Side-chain replacements in a minibinder against an AIG2-like domain protein

The target was the gamma-glutamylcyclotransferase AIG2-like domain-containing protein from Candidatus Naiadarchaeales, possibly a single domain of it.

Target sequence: MPKETVYYFSYGTDRTISVLERRIMGPLGKSSLKASICAPFLFWKALGFKTLIPYGILPQGEKIKVNGVLYELTQSQFGRIVADHDKRYPNRWETRAFKVTIEEKHELGENEVTAQAFVLKNDAAVGVTTRELGQSGFVTTRPAL

Starting binder sequence: SQKEKAEKDAAEEIDFAYKQKKVSLDNLYLAYENYFHNPDSPKVQKKLKEFLEKVYKKRKKSFKNKDFREAFKGLTKLLLKKTGDKELEKLLNV

The two are predicted to dock like this:
Amino acid sequence: MPKETVYYFSYGTDRTISVLERRIMGPLGKSSLKASICAPFLFWKALGFKTLIPYGILPQGEKIKVNGVLYELTQSQFGRIVADHDKRYPNRWETRAFKVTIEEKHELGENEVTAQAFVLKNDAAVGVTTRELGQSGFVTTRPAL
Amino acid sequence: SQKEKAEKDAAEEIDFAYKQKKVSLDNLYLAYENYFHNPDSPKVQKKLKEFLEKVYKKRKKSFKNKDFREAFKGLTKLLLKKTGDKELEKLLNV
Repeated sequence: MPKETVYYFSYGTDRTISVLERRIMGPLGKSSLKASICAPFLFWKALGFKTLIPYGILPQGEKIKVNGVLYELTQSQFGRIVADHDKRYPNRWETRAFKVTIEEKHELGENEVTAQAFVLKNDAAVGVTTRELGQSGFVTTRPAL
Repeated sequence: SQKEKAEKDAAEEIDFAYKQKKVSLDNLYLAYENYFHNPDSPKVQKKLKEFLEKVYKKRKKSFKNKDFREAFKGLTKLLLKKTGDKELEKLLNV
């Protein structure tokens, strides 16, 4: 039987379950897991937060560990998330497979899974870095806060 | 038309961020993300202004959190700088 399960790693707004369920247009149906990813990140600098907020994975750069949420989705549910990203952010995001580390104790299984995560396309990464974060570039650093 | 649909969707996301049982930091982030991707849209700017005004008026418990107050002020300042809308200045008193 073909598997229709996709692991999805969220570092953005859909790490909040109500946002995820809005985007998959229904209940998740499975538990989510705390997880982390090693990837090159761009962070938000505005809004007065002391904690750096992940904005997006850069297509290349120095990798750092970032915490997020791992979801086990059907292909249909994952397809809805991708469609939502393409609809709201045309030509901005693509998905890529990453090794993701599960950061909480669970009944069984692997400490690592291969999961899909959103990555900024090259043109979008350059545009965001130079325009909207607006101050001396982006922060690609700081695994510890 | 594609741009108009994206702006409509962003406005709906900002409404969704408000309509949660509690407006948290994550909801401010959701609103900000949708503004960030549509910063020149008058429709999205107006919706963000409405969001900030409603949070200010109706979500007083959210302001007990210091990080929420700082983020709310930050987002308000960002929109104020972008639009020059002086009505936003009163929202900084949180």

Nothing here was measured; all structures and effects on binding are computed predictions.

Step 1. F36G/A71V was examined with the starting design as parent, and predicted binding was essentially unaffected. Binder F36, in helix 2, had packed against target W44 and V128, whereas glycine only grazed W44 and F138. V71, in helix 5, kept alanine's contact with target F49. New contacts from binder Y32 and E33 may have offset the missing ring. The parent was kept.

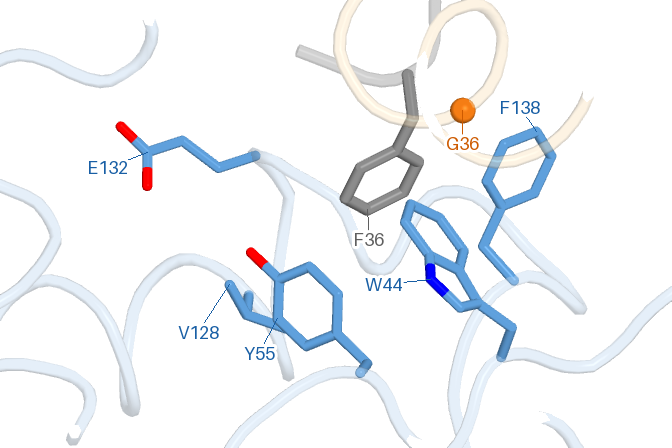
F36G near target W44, Y55 and F138, with the old side chain gray, the new one orange and target residues blue. The close-ups each come from a single predicted structure, whose polar contacts are dashed; the text goes by what most predictions agree on, which may be fewer bonds.

Step 2. The F16H/D26I variant was predicted to engage the target less strongly than the parent. Binder F16, in helix 1, had rested on target V19 and R22, while D26, in helix 2, had formed a salt bridge with target R15 and a hydrogen bond to T16. The variant could not be placed reliably, so its contacts offered no explanation, although isoleucine can make neither polar interaction. It was dropped.

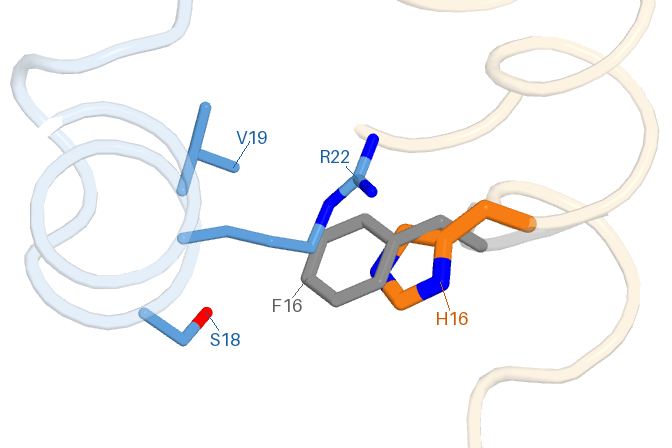
F16H beside target S18, V19 and R22.

Step 3. Against the parent, A6M/E12P/F36L likely lost on binding and was set aside. In helix 1, M6 reached target P90, and P12 brushed R22 much as glutamate had. L36 held target W44 and traded V128 for F138. The hydrogen bond from binder D26 to target T16 disappeared. Proline may have disturbed the helix, but its effect was not isolated.

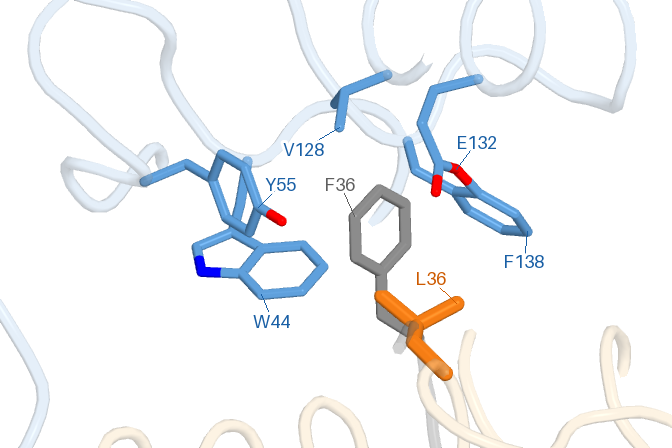
F36L with target W44, V128 and F138.

Step 4. Following H37Q/A71F, the binder was expected to bind about as strongly as before. In helix 2, Q37 preserved histidine's hydrogen bonds to target Y55 and R92, plausibly through its amide, but retained packing only on Y89. F71 added target I53 to the existing F49 contact. A loss and a gain may have cancelled, and the parent stayed.

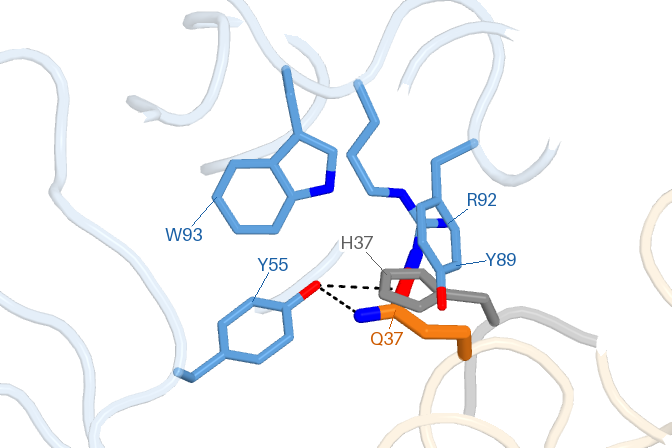
H37Q among target Y55, Y89 and R92.

Step 5. With S24N/E33D, predicted binding improved over the parent. Binder loop position 24 had no steady target contact before or after. In helix 2, E33 had only skimmed target T13 and Y89, whereas D33 packed on T13 and hydrogen-bonded to Y89. Binder E13 also gained a salt bridge to target R88, although D26 lost its bridge to R15. The new polar contacts may have helped, and both replacements were carried forward.

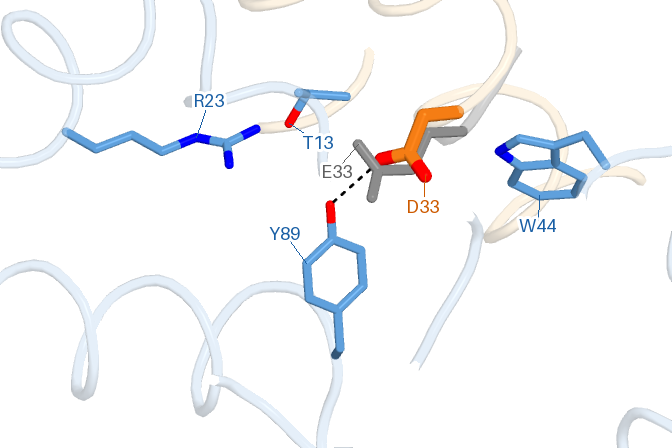
E33D near target T13, W44 and Y89.

Step 6. F16P/F36I was tested next, and it greatly diminished predicted binding. In the parent, binder F16 covered target S18, V19 and R22, and F36 lay against W44, Y55 and F138. No dependable arrangement emerged for the variant. Removing both rings and putting proline into helix 1 were plausible causes, and the pair was discarded.

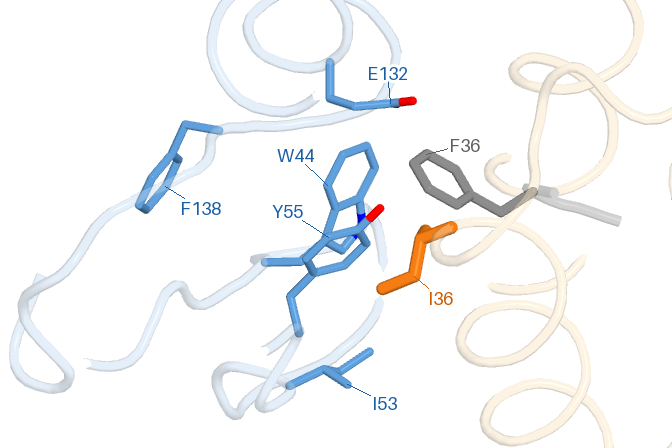
F36I near target W44, Y55 and F138.

Step 7. The H37F variant engaged the target less strongly than the parent in the prediction. Phenylalanine kept histidine's packing on target Y55, Y89 and R92 but could not hydrogen-bond to Y55. Binder Y29 also lost its hydrogen bond to the backbone of target P54. In this setting the ring apparently gained too little to repay those losses, so H37 remained.

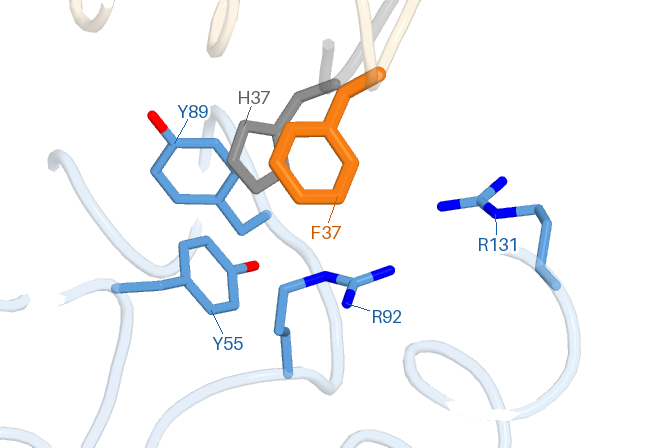
H37F among target Y55, Y89, R92 and R131.

Step 8. Against the parent, E13T likely lost on binding by a wide margin. Binder E13, in helix 1, had formed salt bridges with target R22, R23 and R88. The short, neutral threonine hardly reached R22. This lone replacement suggested that the arginine cluster needed a long, negatively charged partner, and E13 was kept.

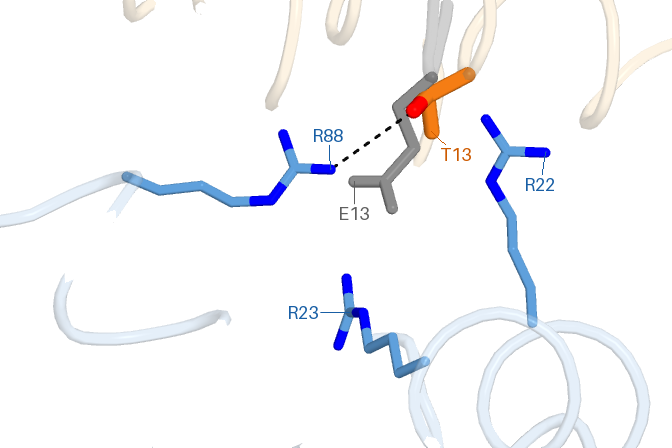
E13T facing target R22, R23 and R88.

Step 9. Following A6L/N27L/D33E, the binder was predicted to bind more strongly. L6 stayed at the fringe of target K87 and R88, and L27, in helix 2, made a faint new contact with V19. The restored E33 kept the hydrogen bond to target Y89 and packed on W44 instead of T13. Binder N24 now hydrogen-bonded to target T16, and L25 moved from F49 to T51 and I53. No single replacement could be credited, and all three entered the parent.

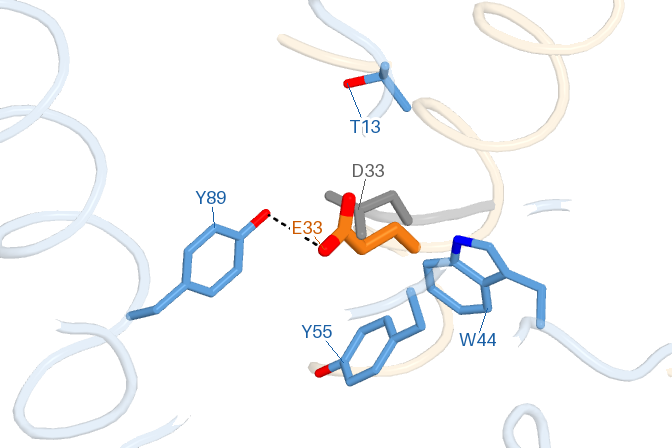
D33E with target T13, W44 and Y89.

Step 10. With D9N/D26S, predicted binding deteriorated. Binder position 9, in helix 1, touched target K87 only lightly either way. S26 kept the hydrogen bond to target T16 but gave up aspartate's packing on T13 and salt bridge with R15. Binder N24 and L25 lost contacts too. Removing negative charge opposite a basic surface may have been the cost, and the parent stood.

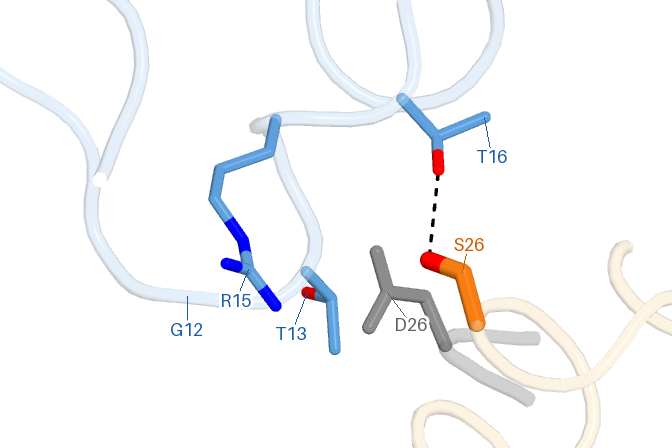
D26S beside target T13, R15 and T16.

Step 11. E13Y was examined and diminished predicted binding. Tyrosine packed on target R22 and R88 and hydrogen-bonded to R23 and D84, but glutamate's salt bridges were gone. Binder D9 also came close to the like-charged target D84. Reach and hydrogen bonding may explain why tyrosine cost less than threonine had, yet they apparently could not replace the charge. E13 stayed.

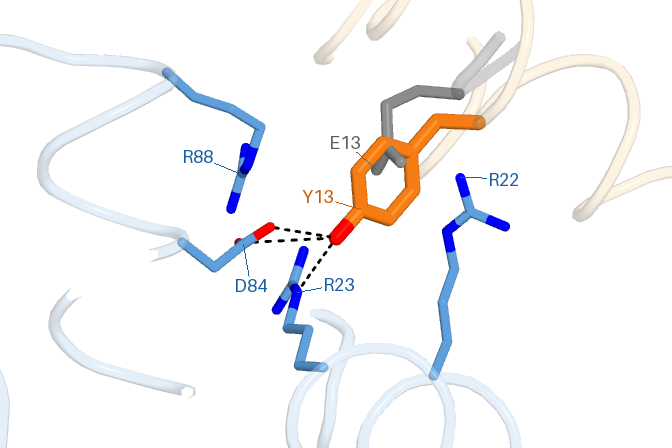
E13Y among target R22, R23, D84 and R88.

Step 12. The F16W/L30S/Y32K variant was predicted to engage the target far less strongly than the parent. W16 kept phenylalanine's contacts with target S18, V19 and R22. In helix 2, S30 lost leucine's packing on target T13, while K32 reached W44 where tyrosine had made no steady contact. Lost hydrophobic packing and added positive charge may have hurt, but the contacts did not explain so large a drop. The variant was abandoned.

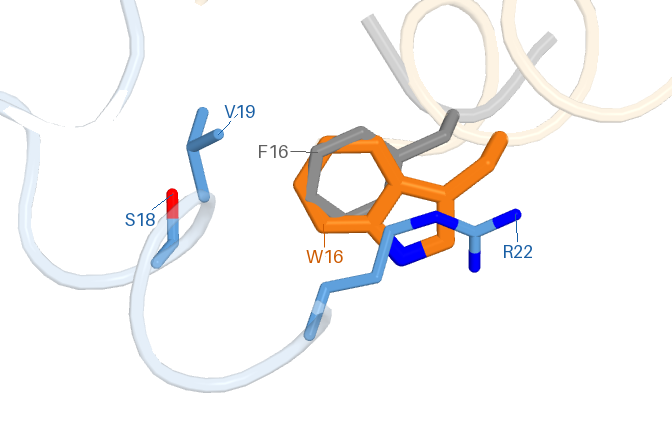
F16W against target S18, V19 and R22.

Step 13. Against the parent, N24L/Y29W likely lost heavily on binding and was not retained. L24 could not make asparagine's hydrogen bond to target T16. In helix 2, W29 kept tyrosine's packing on target W44 and I53 and added T13, while binder L25 left T51. The missing hydrogen bond or a poor fit of the bulkier ring could have been responsible.

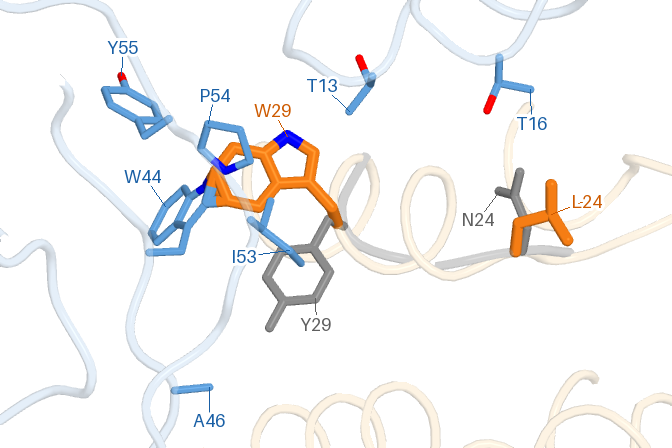
Y29W and N24L near target T13, T16, W44 and I53.

Step 14. Following H37F, now made on the parent from step 9, the binder was expected to bind more strongly. Here histidine had packed only on target Y89, with no hydrogen bond to forfeit. Phenylalanine settled among target W44, Y55, R92, R131 and F138, where aromatic rings and flat arginine groups suit a nonpolar ring. The contrast with step 7 suggested that the intervening replacements had changed how this position met the target. F37 was carried forward.

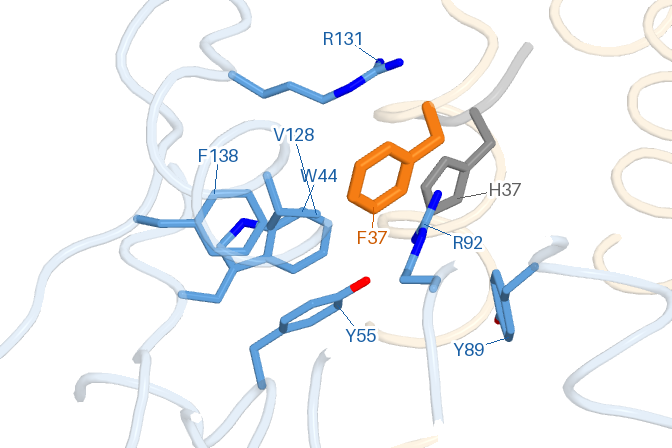
H37F with target W44, Y55, R92, R131 and F138.

Step 15. With D9I/L75I, predicted binding improved, and both replacements were adopted. I9 exchanged a salt bridge with target K87 for packing on K87 and R88, presumably along their hydrocarbon stems. In helix 5, I75 packed on target L47, which leucine had only grazed. Binder D26 gained a hydrogen bond to the backbone of target T16, and the backbone of F37 gained one to R131. Either replacement may have driven the gain.

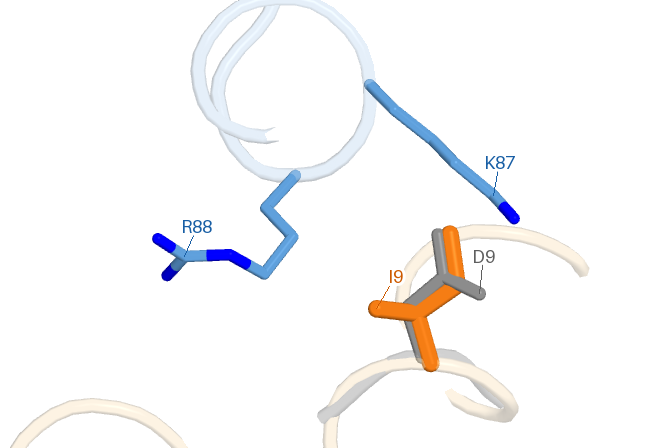
D9I beside target K87 and R88.

Step 16. E33S was tested and sharply diminished predicted binding. Serine still touched target W44 but lost glutamate's packing and hydrogen bond with Y89. Binder Y32 also lost a hydrogen bond to target S136, and F36 left R131 and G137. Aspartate and glutamate had each been able to bond to Y89, so serine probably lacked the reach or the carboxylate. E33 was retained.

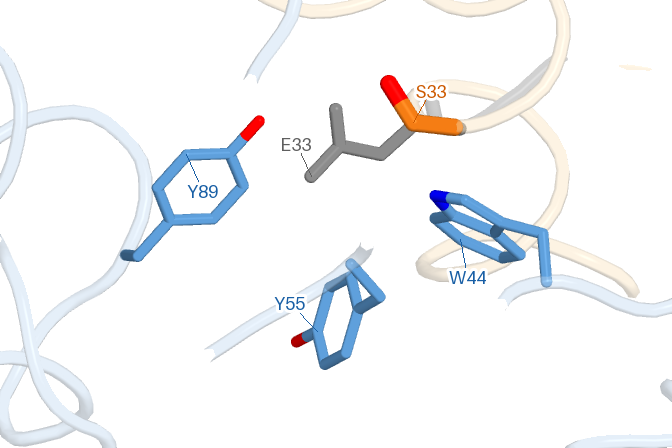
E33S near target W44, Y55 and Y89.

Step 17. The F36E/F37E variant engaged the target less strongly than the parent in the prediction. E36 formed a salt bridge with target R131 and kept W44 and F138, but lost E132, S136 and G137. E37 bridged to target R92 and touched Y89, giving up the ring's broad packing. Charge pairing seemed a poor exchange for aromatic coverage, and both phenylalanines stayed.

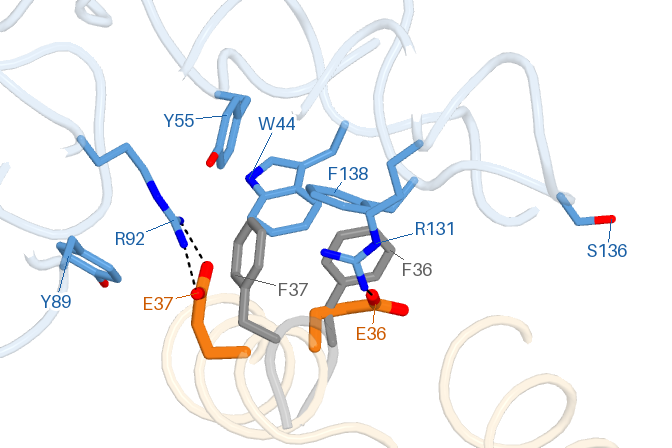
F36E and F37E among target W44, R92, R131 and F138.

Step 18. Against the parent, D67P likely tied on binding. In helix 5, proline kept aspartate's packing on target F49 but lost its hydrogen bond to T51. Binder E70 gained target G48 as A71 left F49. That hydrogen bond therefore appeared dispensable, and the parent was unchanged.

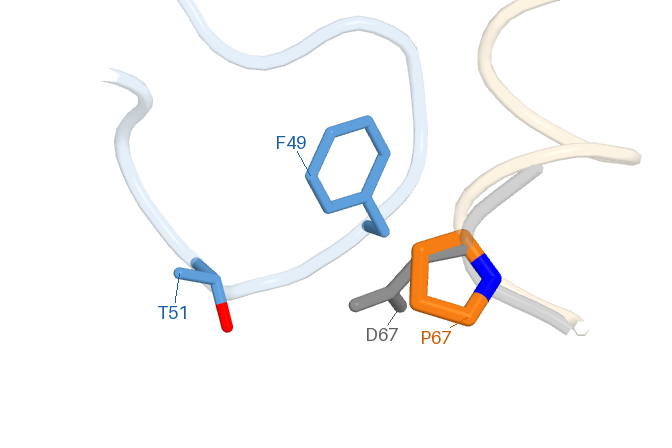
D67P next to target F49 and T51.

Step 19. Following F16Y/F37L, the binder was predicted to bind much more weakly. Y16 hydrogen-bonded to the backbone of target S18 and kept R22, but no longer packed on S18 or V19. L37 touched target Y89 and R92 while losing Y55, R131 and F138. Reduced packing at either site could have caused the decline, and the pair was dropped.

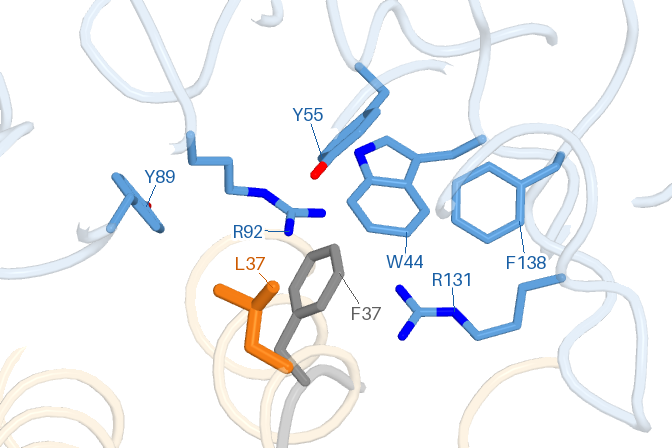
F37L among target Y55, Y89, R92, R131 and F138.

The best design overall came from step 15. It differed from the start by A6L/D9I/S24N/N27L/H37F/L75I and was predicted to bind far better, with a confidently modelled interface.

Final binder sequence: SQKEKLEKIAAEEIDFAYKQKKVNLDLLYLAYENYFFNPDSPKVQKKLKEFLEKVYKKRKKSFKNKDFREAFKGITKLLLKKTGDKELEKLLNV

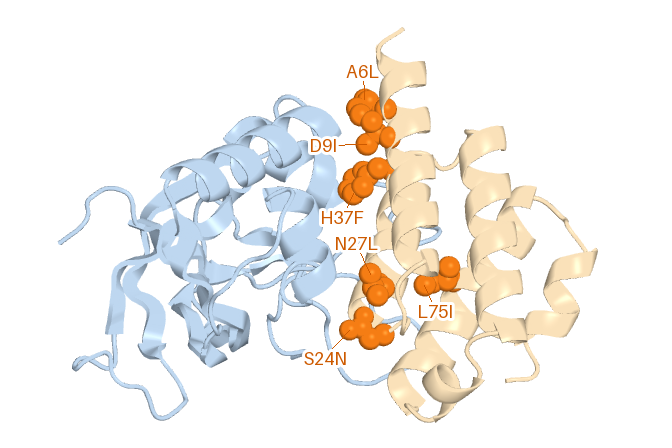
The final complex, with the target pale blue, the binder pale orange and side chains that differ from the start as orange spheres.

Taken together, the predictions favored glutamate at binder position 13, facing the target's R22, R23 and R88, and a carboxylate at 33 able to reach target Y89. They favored phenylalanine at 37 against target Y55, R92, R131 and F138, though only once the surrounding sequence had changed. These preferences rested on single replacements.

Combined replacements gave weaker support for binder F16 on target V19 and R22, N24 and D26 at target T16 and R15, Y29 on W44 and I53, and L30 on T13. Binder F36 packed broadly around target W44 and F138, although an early variant tolerated its loss. Nonpolar side chains at binder 6, 9, 27 and 75 accompanied predicted gains, while 67 and 71 appeared permissive. The predictions argued against neutralizing position 13, shrinking 33 to serine, putting proline in helix 1, or trading the rings at 36 and 37 for charges.